The starting design is a nanobody (VHH) of 114 residues, directed at an NTF2 fold immunity protein domain-containing protein from Duganella sp. Root198D2.

Target sequence: MATTETMLGNAKAVATEFFHEMTEWEKWCAEFDVNRSSEETHELRLTRLEAIFNNYLTAKALKHKQSRYEFLDFEMPPEFSHGISSVEPAEGGKVWVYKPTGMMNGRARFLMESEDGTWKVAFREDDVANTGKWRKALDL

Starting nanobody sequence: QVQLVESGGGLVQAEGSLRLSCLVSGDISSIYKMGWYRQAPGKQREFVARIRIDGLLEYADSVRGRFTISKDNSKKTLYLQMGSLQPEDTAVYYCRLVRGYTYWGQGTQVTVSS

A model of the two together, with the target as the first chain:
């Protein structure tokens, strides 16, 4: 039986890997975005993002990423480069992973779920101005 | 297909103010994200402020409380009101718009002297 500490640690490790992959994707996007045509960078950005999502998102989250494809975006400096600020248990044996957003004193949180023994990212919420009010994110 | 033209940059003394404008060649009432970025010499381009499609305004922590973003849909113009300017705000400021693709303006120089 896994302890709560072990569960949180395992989920945190996967989230850390996901954040690293997203950070590198954002850096790559920024390098190409300012120097290349929007059409060229769009398809390359999309293809690389899909590879990351296929590795890290739950099956359900993959089905519901339509808006992410329509609103493909990244941040400069990379938004995912802000490290994990905390983790905590969520209901149903799930885990919340928190990070700063670097804007508005805001926070993001990611729901982590175990899928066949592998931790995955289910969705993201934002507390844009650190008011305690969480909103479902338009993009992951 | 979308063109962005920034204006309003210039030389200003520390603690001064400037207002930047970004004229967009098309409708801006339903854009996913529109905002301002800046690039200082020798640095990578960085986020400053944005308006999201749901109306939410977001600011980098370094400019929060000093800069105000706004838009005027009828004039197809995005604004950045910059106050309490410091030498560290010296940069080329770029307008950015996300509507399926990402679009950039050519930039406007802001120089803050001590």
């Amino acid at each position: 039986m896994a302890t709560t500490e072990t569960m949180l640690g395992n989920a945190k490790a996967v989230a850390t890997e996901f954040f690293h992959e997203m950070t590198e994707w954002e850096k790559w996007c920024a390098e190409f975005d300012v120097n290349r045509s929007s059409e060229e960078t769009h398809e390359l950005r999309l293809t690389r993002l899909e590879a990351i999502f296929n590795n890290y998102l739950t099956a359900k989250a993959l089905k519901h990423k339509q808006s992410r494809y329509e609103f493909l975006d990244f941040e400069m400096p990379p938004e995912f480069s802000h490290g994990i600020s905390s983790v905590e248990p969520a209901e149903g044996g799930k885990v919340w992973v928190y990070k700063p957003t670097g804007m508005m004193n805001g926070r993001a949180r990611f729901l982590m779920e175990s899928e066949d023994g592998t931790w995955k990212v289910a969705f993201r919420e934002d507390d844009v101005a650190n008011t305690g009010k969480w909103r479902k994110a338009l993009d992951l | 297909q979308v063109q962005l033209v920034e204006s309003g940059g210039g030389l200003v003394q520390a603690e001064g103010s400037l207002r930047l404008s970004c004229l967009v060649s098309g409708d801006i009432s339903s854009i996913y994200k529109m905002g301002w970025y800046r690039q200082a010499p020798g640095k990578q381009r960085e986020f400053v402020a944005r308006i999201r499609i749901d109306g939410l305004l977001e600011y980098a922590d370094s400019v929060r409380g000093r800069f105000t973003i706004s838009k005027d849909n009828s004039k197809k113009t995005l604004y950045l009101q910059m106050g309490s300017l410091q030498p560290e705000d010296t940069a080329v400021y770029y307008c950015r718009l996300v509507r399926g693709y990402t679009y950039w303006g050519q930039g406007t120089q802001v120089t803050v002297s001590s």

No experiment stands behind what follows: structures and binding outcomes alike are predictions. Residues are numbered sequentially along each chain, not by an antibody scheme.

The nanobody engages the target with all three CDR loops and part of its framework. Its Lys33, Arg50 and Arg96 form salt bridges with an acidic patch made of target Asp73, Glu75 and Asp139. Nearby, its Tyr32 rests on target Phe71 and Leu138 and hydrogen-bonds to Asp139. CDR3 lays Tyr101 against target Ser38, Glu39 and His42, while framework residues Tyr37, Phe47 and Trp104 gather around target Met76. This design is the first baseline, and each variant is built from and compared with the baseline of the moment.

## Position 101

The variant Tyr101 to Arg behaves, in prediction, as a weaker binder than the baseline. The CDR3 tyrosine lies against target Ser38, Glu39 and His42. Arginine stays on the latter two and adds a salt bridge to Glu39, but leaves Ser38. An exposed ion pair, competing with water, probably cannot repay the loss of the ring's broad surface.

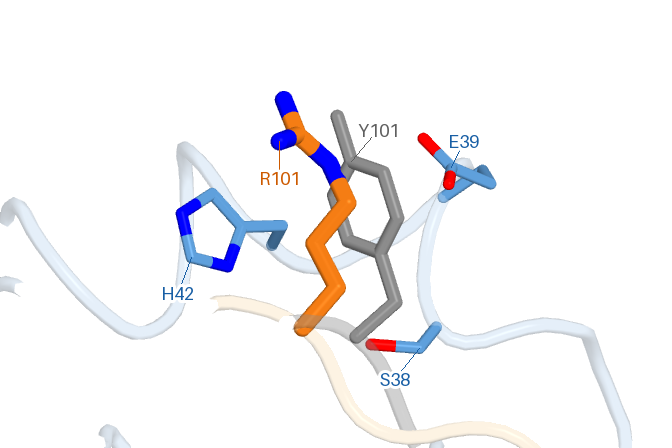
Tyr101 to Arg beside target Ser38, Glu39 and His42, with the old side chain gray, the new one orange and target residues blue. In every panel, a dashed line is a polar contact in that particular model; the discussion ignores those that don't recur across predictions.

## Position 56

Replacing Leu56 with Phe reduces predicted engagement of the target. This CDR2 leucine packs against target Val128, whereas phenylalanine lies on target Arg135 instead. Nanobody Trp104 also loses its packing on target Asp33. The larger, stiffer ring may fit poorly where two aliphatic side chains met.

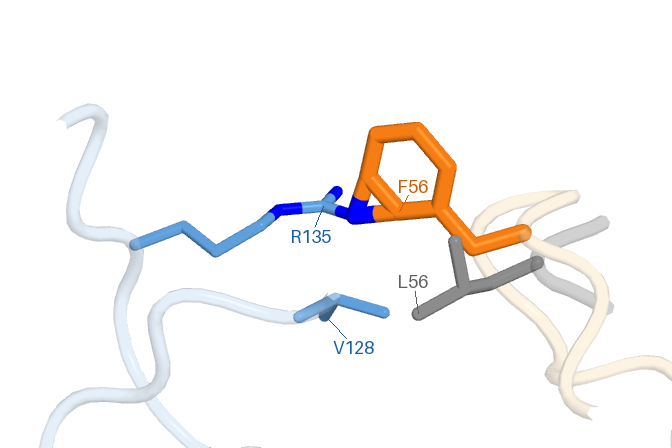
Leu56 to Phe, with target Val128 and Arg135.

## Positions 32, 33, 53 and 101

When Tyr32 to Leu, Lys33 to Arg, Ile53 to Leu and Tyr101 to Ile are introduced together, predicted binding is greatly weakened. The variant cannot be placed reliably on the target, so its contacts are unknown. It removes two interface rings and reshapes the lysine that bridges target Asp73 and Asp139. Ile53 only grazes target Leu138, but no single replacement can be blamed or cleared.

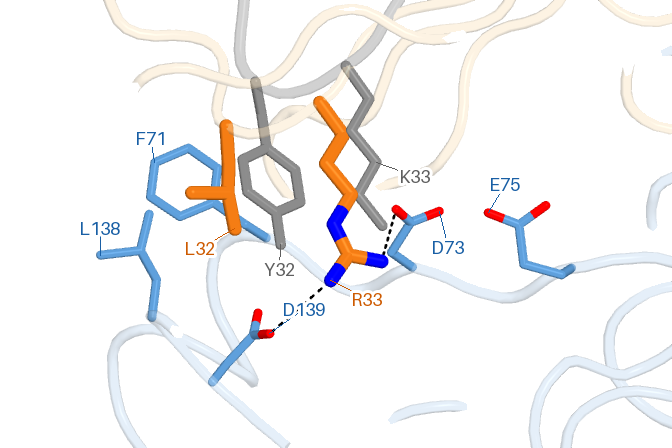
Tyr32 to Leu and Lys33 to Arg, with target Phe71, Asp73, Glu75, Leu138 and Asp139.

## Positions 54, 57, 100 and 101

The variant combining Asp54 to Glu, Leu57 to Met, Gly100 to Ala and Tyr101 to Asn is modelled as a poorer binder. In CDR2, Glu54 reaches target Leu138, and residue 57 remains marginal. In CDR3, Ala100 keeps the backbone hydrogen bond to target His42, but Asn101 covers only target Glu39. Losing the tyrosine's packing on Ser38 and His42 is a plausible cause, though it is not isolated here.

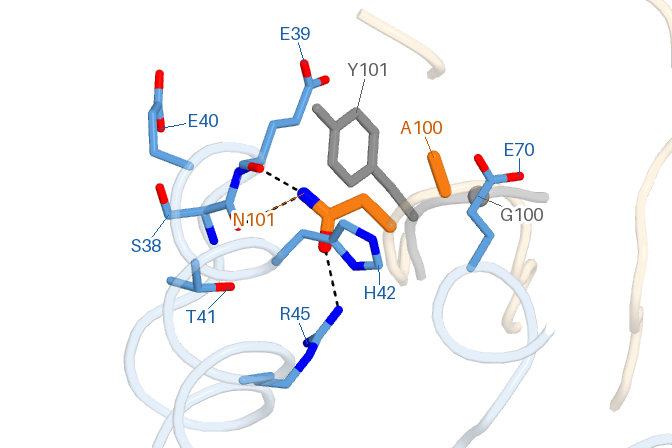
Tyr101 to Asn and Gly100 to Ala, with target residues including Ser38, Glu39 and His42.

## Positions 54 and 58

Together, Asp54 to Trp and Glu58 to Ile sharply reduce predicted engagement. In the baseline, these CDR2 residues respectively brush target Arg135 and pack on target Met103. The variant yields no trustworthy arrangement, so contacts cannot explain the result. Trading two carboxylates for bulky hydrophobic groups might disturb either the loop or its fit.

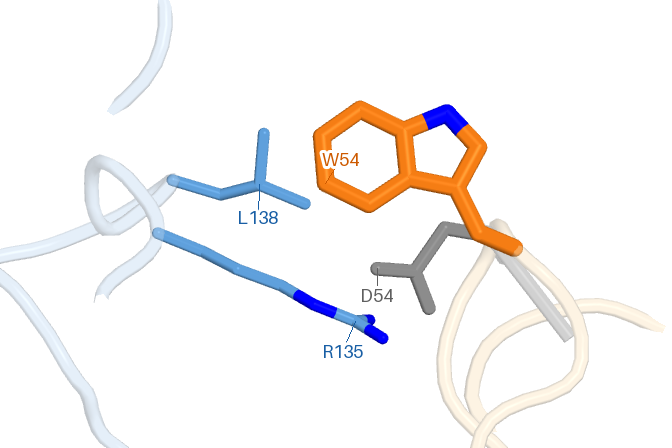
Asp54 to Trp, with the variant laid onto the baseline's pose beside target Arg135 and Leu138.

## Position 32

When Tyr32 to Met is introduced, predicted binding improves. Methionine only skims target Phe71, giving up the tyrosine's packing and its hydrogen bond to target Asp139. Nanobody Phe47 also leaves target Glu75.

The gains lie elsewhere: nanobody Ile31 settles on target Phe71, and nanobody Arg52 packs on target Val128 and forms a salt bridge with Asp126. The flexible side chain may let its neighbors find better positions. This variant becomes the baseline.

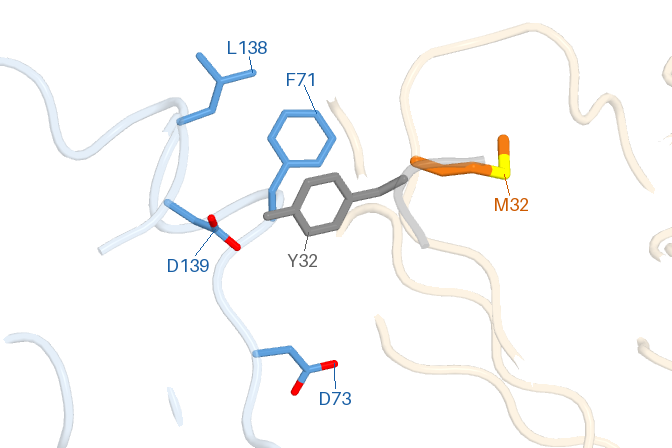
Tyr32 to Met, with target Phe71, Asp73, Leu138 and Asp139.

## Positions 32, 58, 100 and 102

The variant carrying Met32 to Tyr, Glu58 to Gln, Gly100 to Lys and Thr102 to Ile is predicted to be an improved binder. The restored tyrosine packs on target Phe71, Leu138 and Asp139 and regains its hydrogen bond. Nanobody Arg52 moves to target Leu138, and the recent gains of Ile31 and Arg52 disappear. Gln58 keeps target Met103 but leaves Met104 and Val128.

In CDR3, Lys100 loses glycine's backbone hydrogen bonds to target His42 and Glu70. Ile102 trades threonine's hydrogen bonds to target Arg45 and Asp73 for packing on Ser38 and Phe74 and a backbone bond to Ser38. Hydrophobic contact with Phe74 may help, as may a more positive charge facing an acidic target, but the credit cannot be divided. All four replacements enter the baseline.

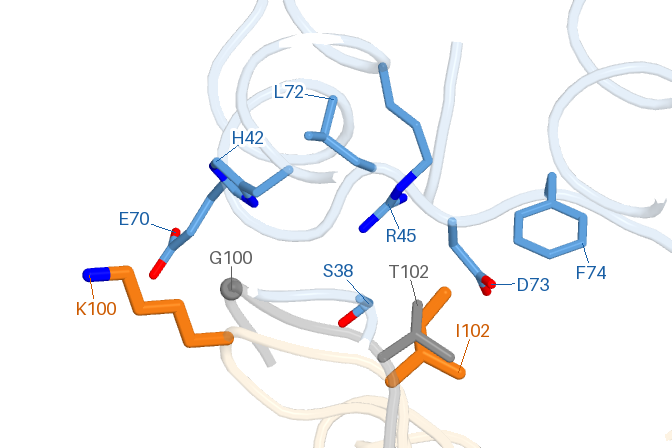
Thr102 to Ile and Gly100 to Lys, with target residues including Ser38, His42, Glu70 and Phe74.

## Positions 32, 50, 96 and 101

The combined effect of Tyr32 to Ala, Arg50 to Phe, Arg96 to Tyr and Tyr101 to Phe is a large fall in predicted engagement. No dependable complex emerges. The two arginines supplied salt bridges to target Glu75 and Asp73, which neutral rings cannot reproduce. That is a likely cost, although both tyrosines change as well.

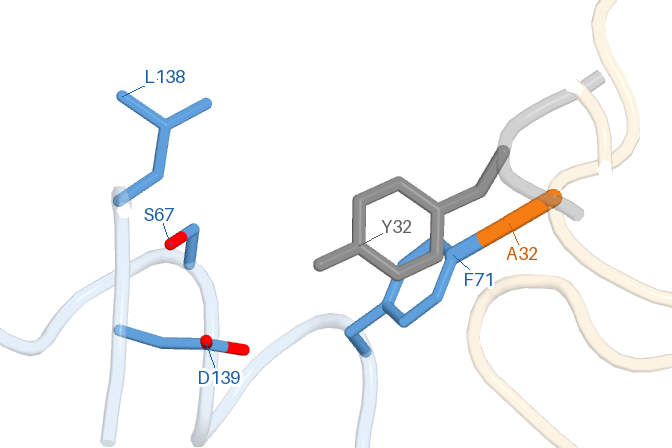
Tyr32 to Ala, with target Ser67, Phe71, Leu138 and Asp139.

## Positions 53, 58, 100 and 102

When Ile53 to Leu, Gln58 to Glu, Lys100 to Gly and Ile102 to Val are introduced, modelled binding is much weakened. Leu53 stays peripheral, Glu58 adds packing on target Met104, and Gly100 recovers its backbone bond to target His42. Val102 keeps the backbone bond to target Ser38 but no longer packs on Ser38 or Phe74, and nanobody Arg52 leaves target Leu138. Lost packing and a more negative charge may both contribute, though these modest contact changes do not fully explain so large a drop.

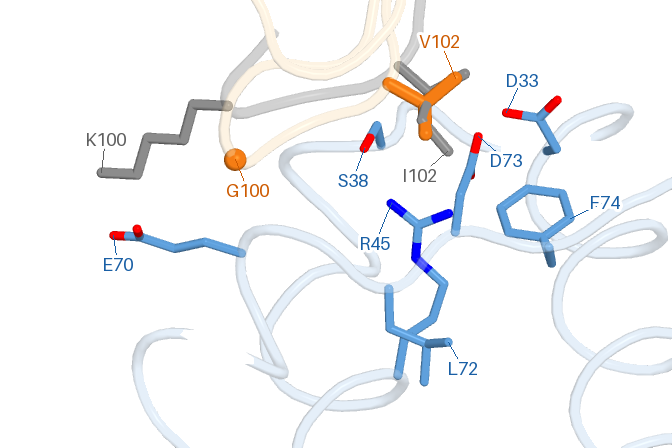
Ile102 to Val and Lys100 to Gly, with target residues including Ser38, Glu70 and Phe74.

## Position 32

The variant Tyr32 to Ser is computed to be a poorer binder. Serine still touches target Phe71 but does not reach Leu138 or Asp139. Nanobody Arg52 and Val98 also lose their packing on target Leu138 and Phe71, respectively. Methionine gave up the tyrosine's contacts too, but its neighbors gained new ones; with the small serine, nothing appears to compensate.

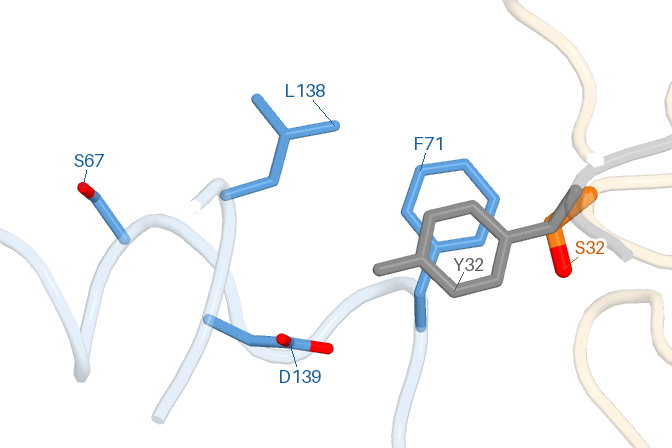
Tyr32 to Ser, with target Ser67, Phe71, Leu138 and Asp139.

## Positions 30 and 98

Pairing Ser30 to Asn with Val98 to Leu increases predicted engagement. Residue 30, in CDR1, makes no lasting target contact in either form. In CDR3, Val98 packs on target Phe71, whereas the longer leucine lies against Asp73. Nanobody Arg96 keeps its salt bridge but loses a hydrogen bond to the backbone of target Phe74.

Leucine may help shield the salt bridges at Asp73 from water, although an indirect effect of Asn30 cannot be excluded. Both replacements join the baseline.

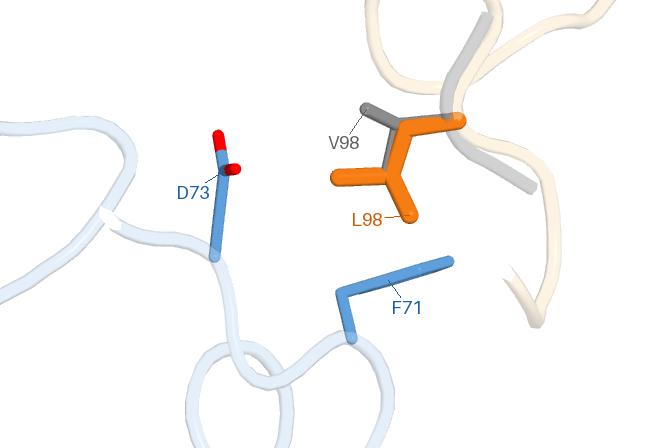
Val98 to Leu, with target Phe71 and Asp73.

## Positions 32, 53, 98 and 101

When Tyr32 to Leu, Ile53 to Phe, Leu98 to Glu and Tyr101 to Asn are introduced, predicted binding is severely weakened. The variant's position on the target is too uncertain to read. Both tyrosine rings are gone, and in the baseline arrangement Glu98 would put a negative charge beside target Asp73. Any of these changes could contribute.

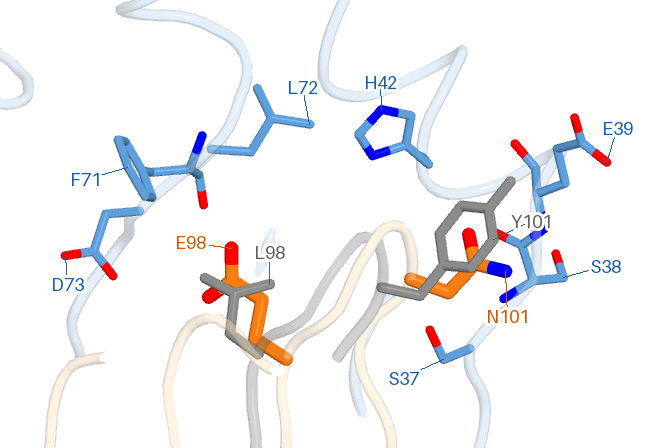
Tyr101 to Asn and Leu98 to Glu, with target residues including Ser38, Glu39, His42 and Asp73.

## Positions 32 and 59

The variant with Tyr32 to Asp and Tyr59 to Met is predicted to bind less well. Met59, in CDR2, preserves the tyrosine's packing and backbone hydrogen bond with target Met104. Asp32 retains only target Phe71, and nanobody Arg52 leaves target Leu138. A new salt bridge from nanobody Asp54 to target Arg135 does not make up the difference. Position 32 is the likelier cause, since aspartate is short and shares the charge of target Asp139.

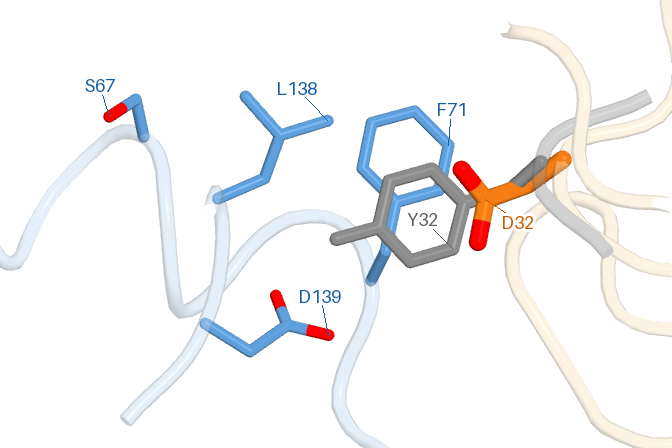
Tyr32 to Asp, with target Ser67, Phe71, Leu138 and Asp139.

## Positions 32, 50, 99 and 102

Combining Tyr32 to Gly, Arg50 to Trp, Arg99 to Asn and Ile102 to Val strongly reduces computed engagement. Gly32 scarcely meets target Phe71, and nanobody Lys33 loses its salt bridge to target Asp139. Trp50 packs on target Met103 but offers Glu75 only a hydrogen bond in place of a salt bridge. Residue 99 stays marginal, while Val102 keeps target Phe74 and shifts its other packing from Ser38 to Asp33. Weaker pairing with the acidic patch may account for much of the decline.

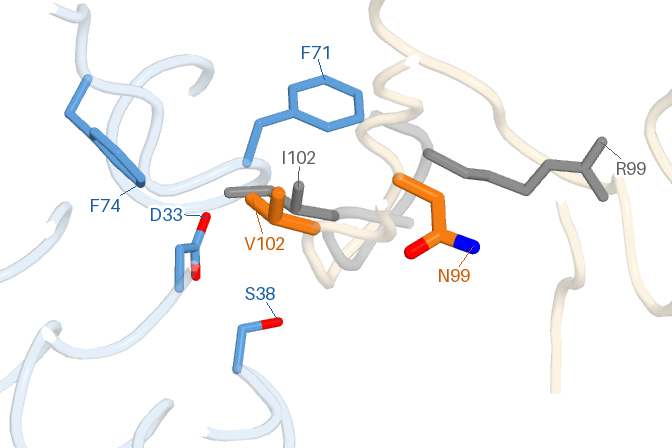
Ile102 to Val and Arg99 to Asn, with target Asp33, Ser38, Phe71 and Phe74.

## Positions 32 and 101

When Tyr32 to Asp and Tyr101 to Glu are introduced, binding is predicted to weaken. Asp32 makes no stable contact, and Glu101 keeps only target Ser38. Nanobody Lys33 loses its salt bridge to target Asp139, and Arg52 and Ile102 lose packing, although Asp61 and Lys100 gain contacts. Each replacement removes a ring and adds a carboxylate near an acidic target residue, Asp139 or Glu39, so repulsion may compound the lost surface.

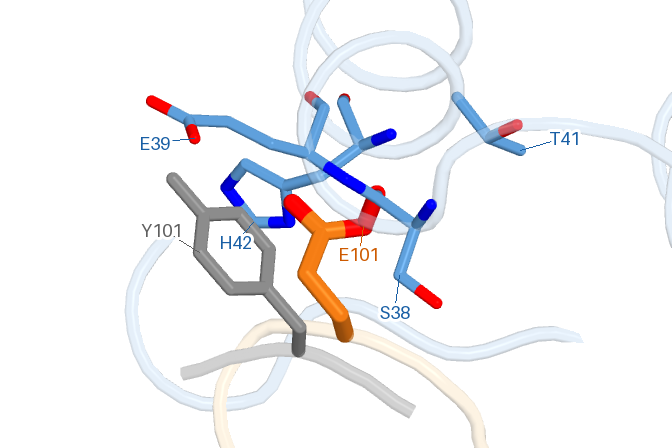
Tyr101 to Glu, with target Ser38, Glu39, Thr41 and His42.

## Position 52

The variant Arg52 to Met is modelled as a weaker binder. The CDR2 arginine packs on target Leu138, which methionine barely reaches, and nanobody Tyr32 loses its packing on target Asp139. Arginine has no salt bridge in this baseline, so its value may lie in its reach and its general attraction to an acidic surface.

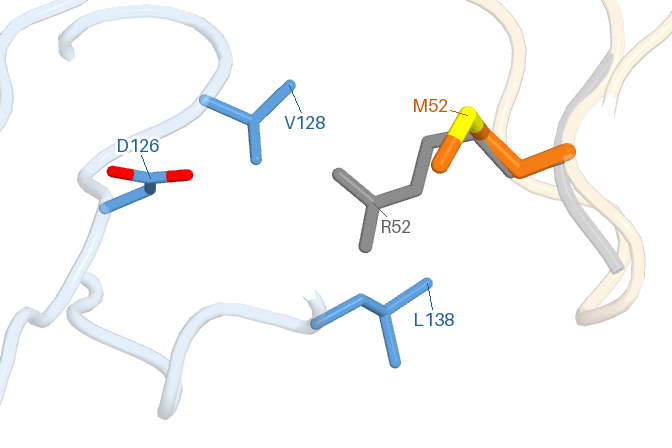
Arg52 to Met, with target Asp126, Val128 and Leu138.

## The final design and the target's preferences

The best design is the baseline established by Ser30 to Asn and Val98 to Leu, which also carries Glu58 to Gln, Gly100 to Lys and Thr102 to Ile. It is predicted to bind far better than the starting design, with a confidently modelled interface.

Final nanobody sequence: QVQLVESGGGLVQAEGSLRLSCLVSGDISNIYKMGWYRQAPGKQREFVARIRIDGLLQYADSVRGRFTISKDNSKKTLYLQMGSLQPEDTAVYYCRLLRKYIYWGQGTQVTVSS

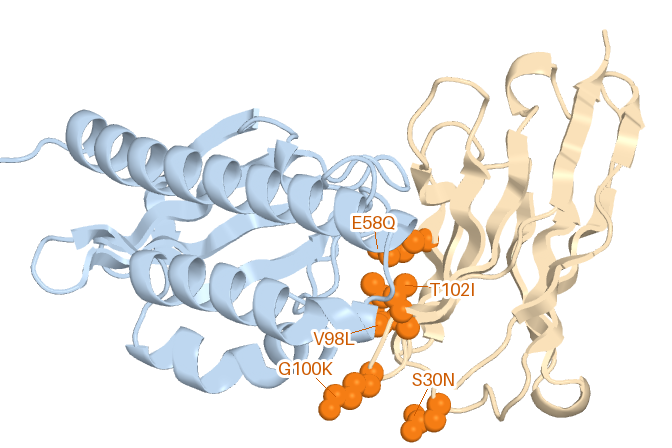
The final complex, with the target pale blue, the nanobody pale orange and side chains that differ from the start as orange spheres.

The predictions favor positive charge facing target Asp73, Glu75 and Asp139, supplied by nanobody Lys33, Arg50 and Arg96, although none of these was varied alone. Around that center they favor large side chains: Tyr101 on target Ser38, Glu39 and His42, Tyr32 on Phe71, Leu138 and Asp139, and Arg52 on Leu138. Methionine at position 32 is a viable alternative in the starting background, where its neighbors rearrange.

Aliphatic residues appear to suit nanobody position 56 against target Val128, position 98 against Asp73 and position 102 against Phe74. The evidence for Leu98 and Ile102, like that for Asn30, Gln58 and Lys100, comes only from combined replacements. Framework Tyr37, Phe47 and Trp104 cover target Met76, and Asp61 and Arg64 hold the loop around target Met104; these residues were never varied.

The predictions disfavor small or acidic residues at nanobody position 32, loss of the ring at 101, phenylalanine at 56, methionine at 52, and combinations that exchange the central arginines for aromatic residues or add negative charge near the target's carboxylates.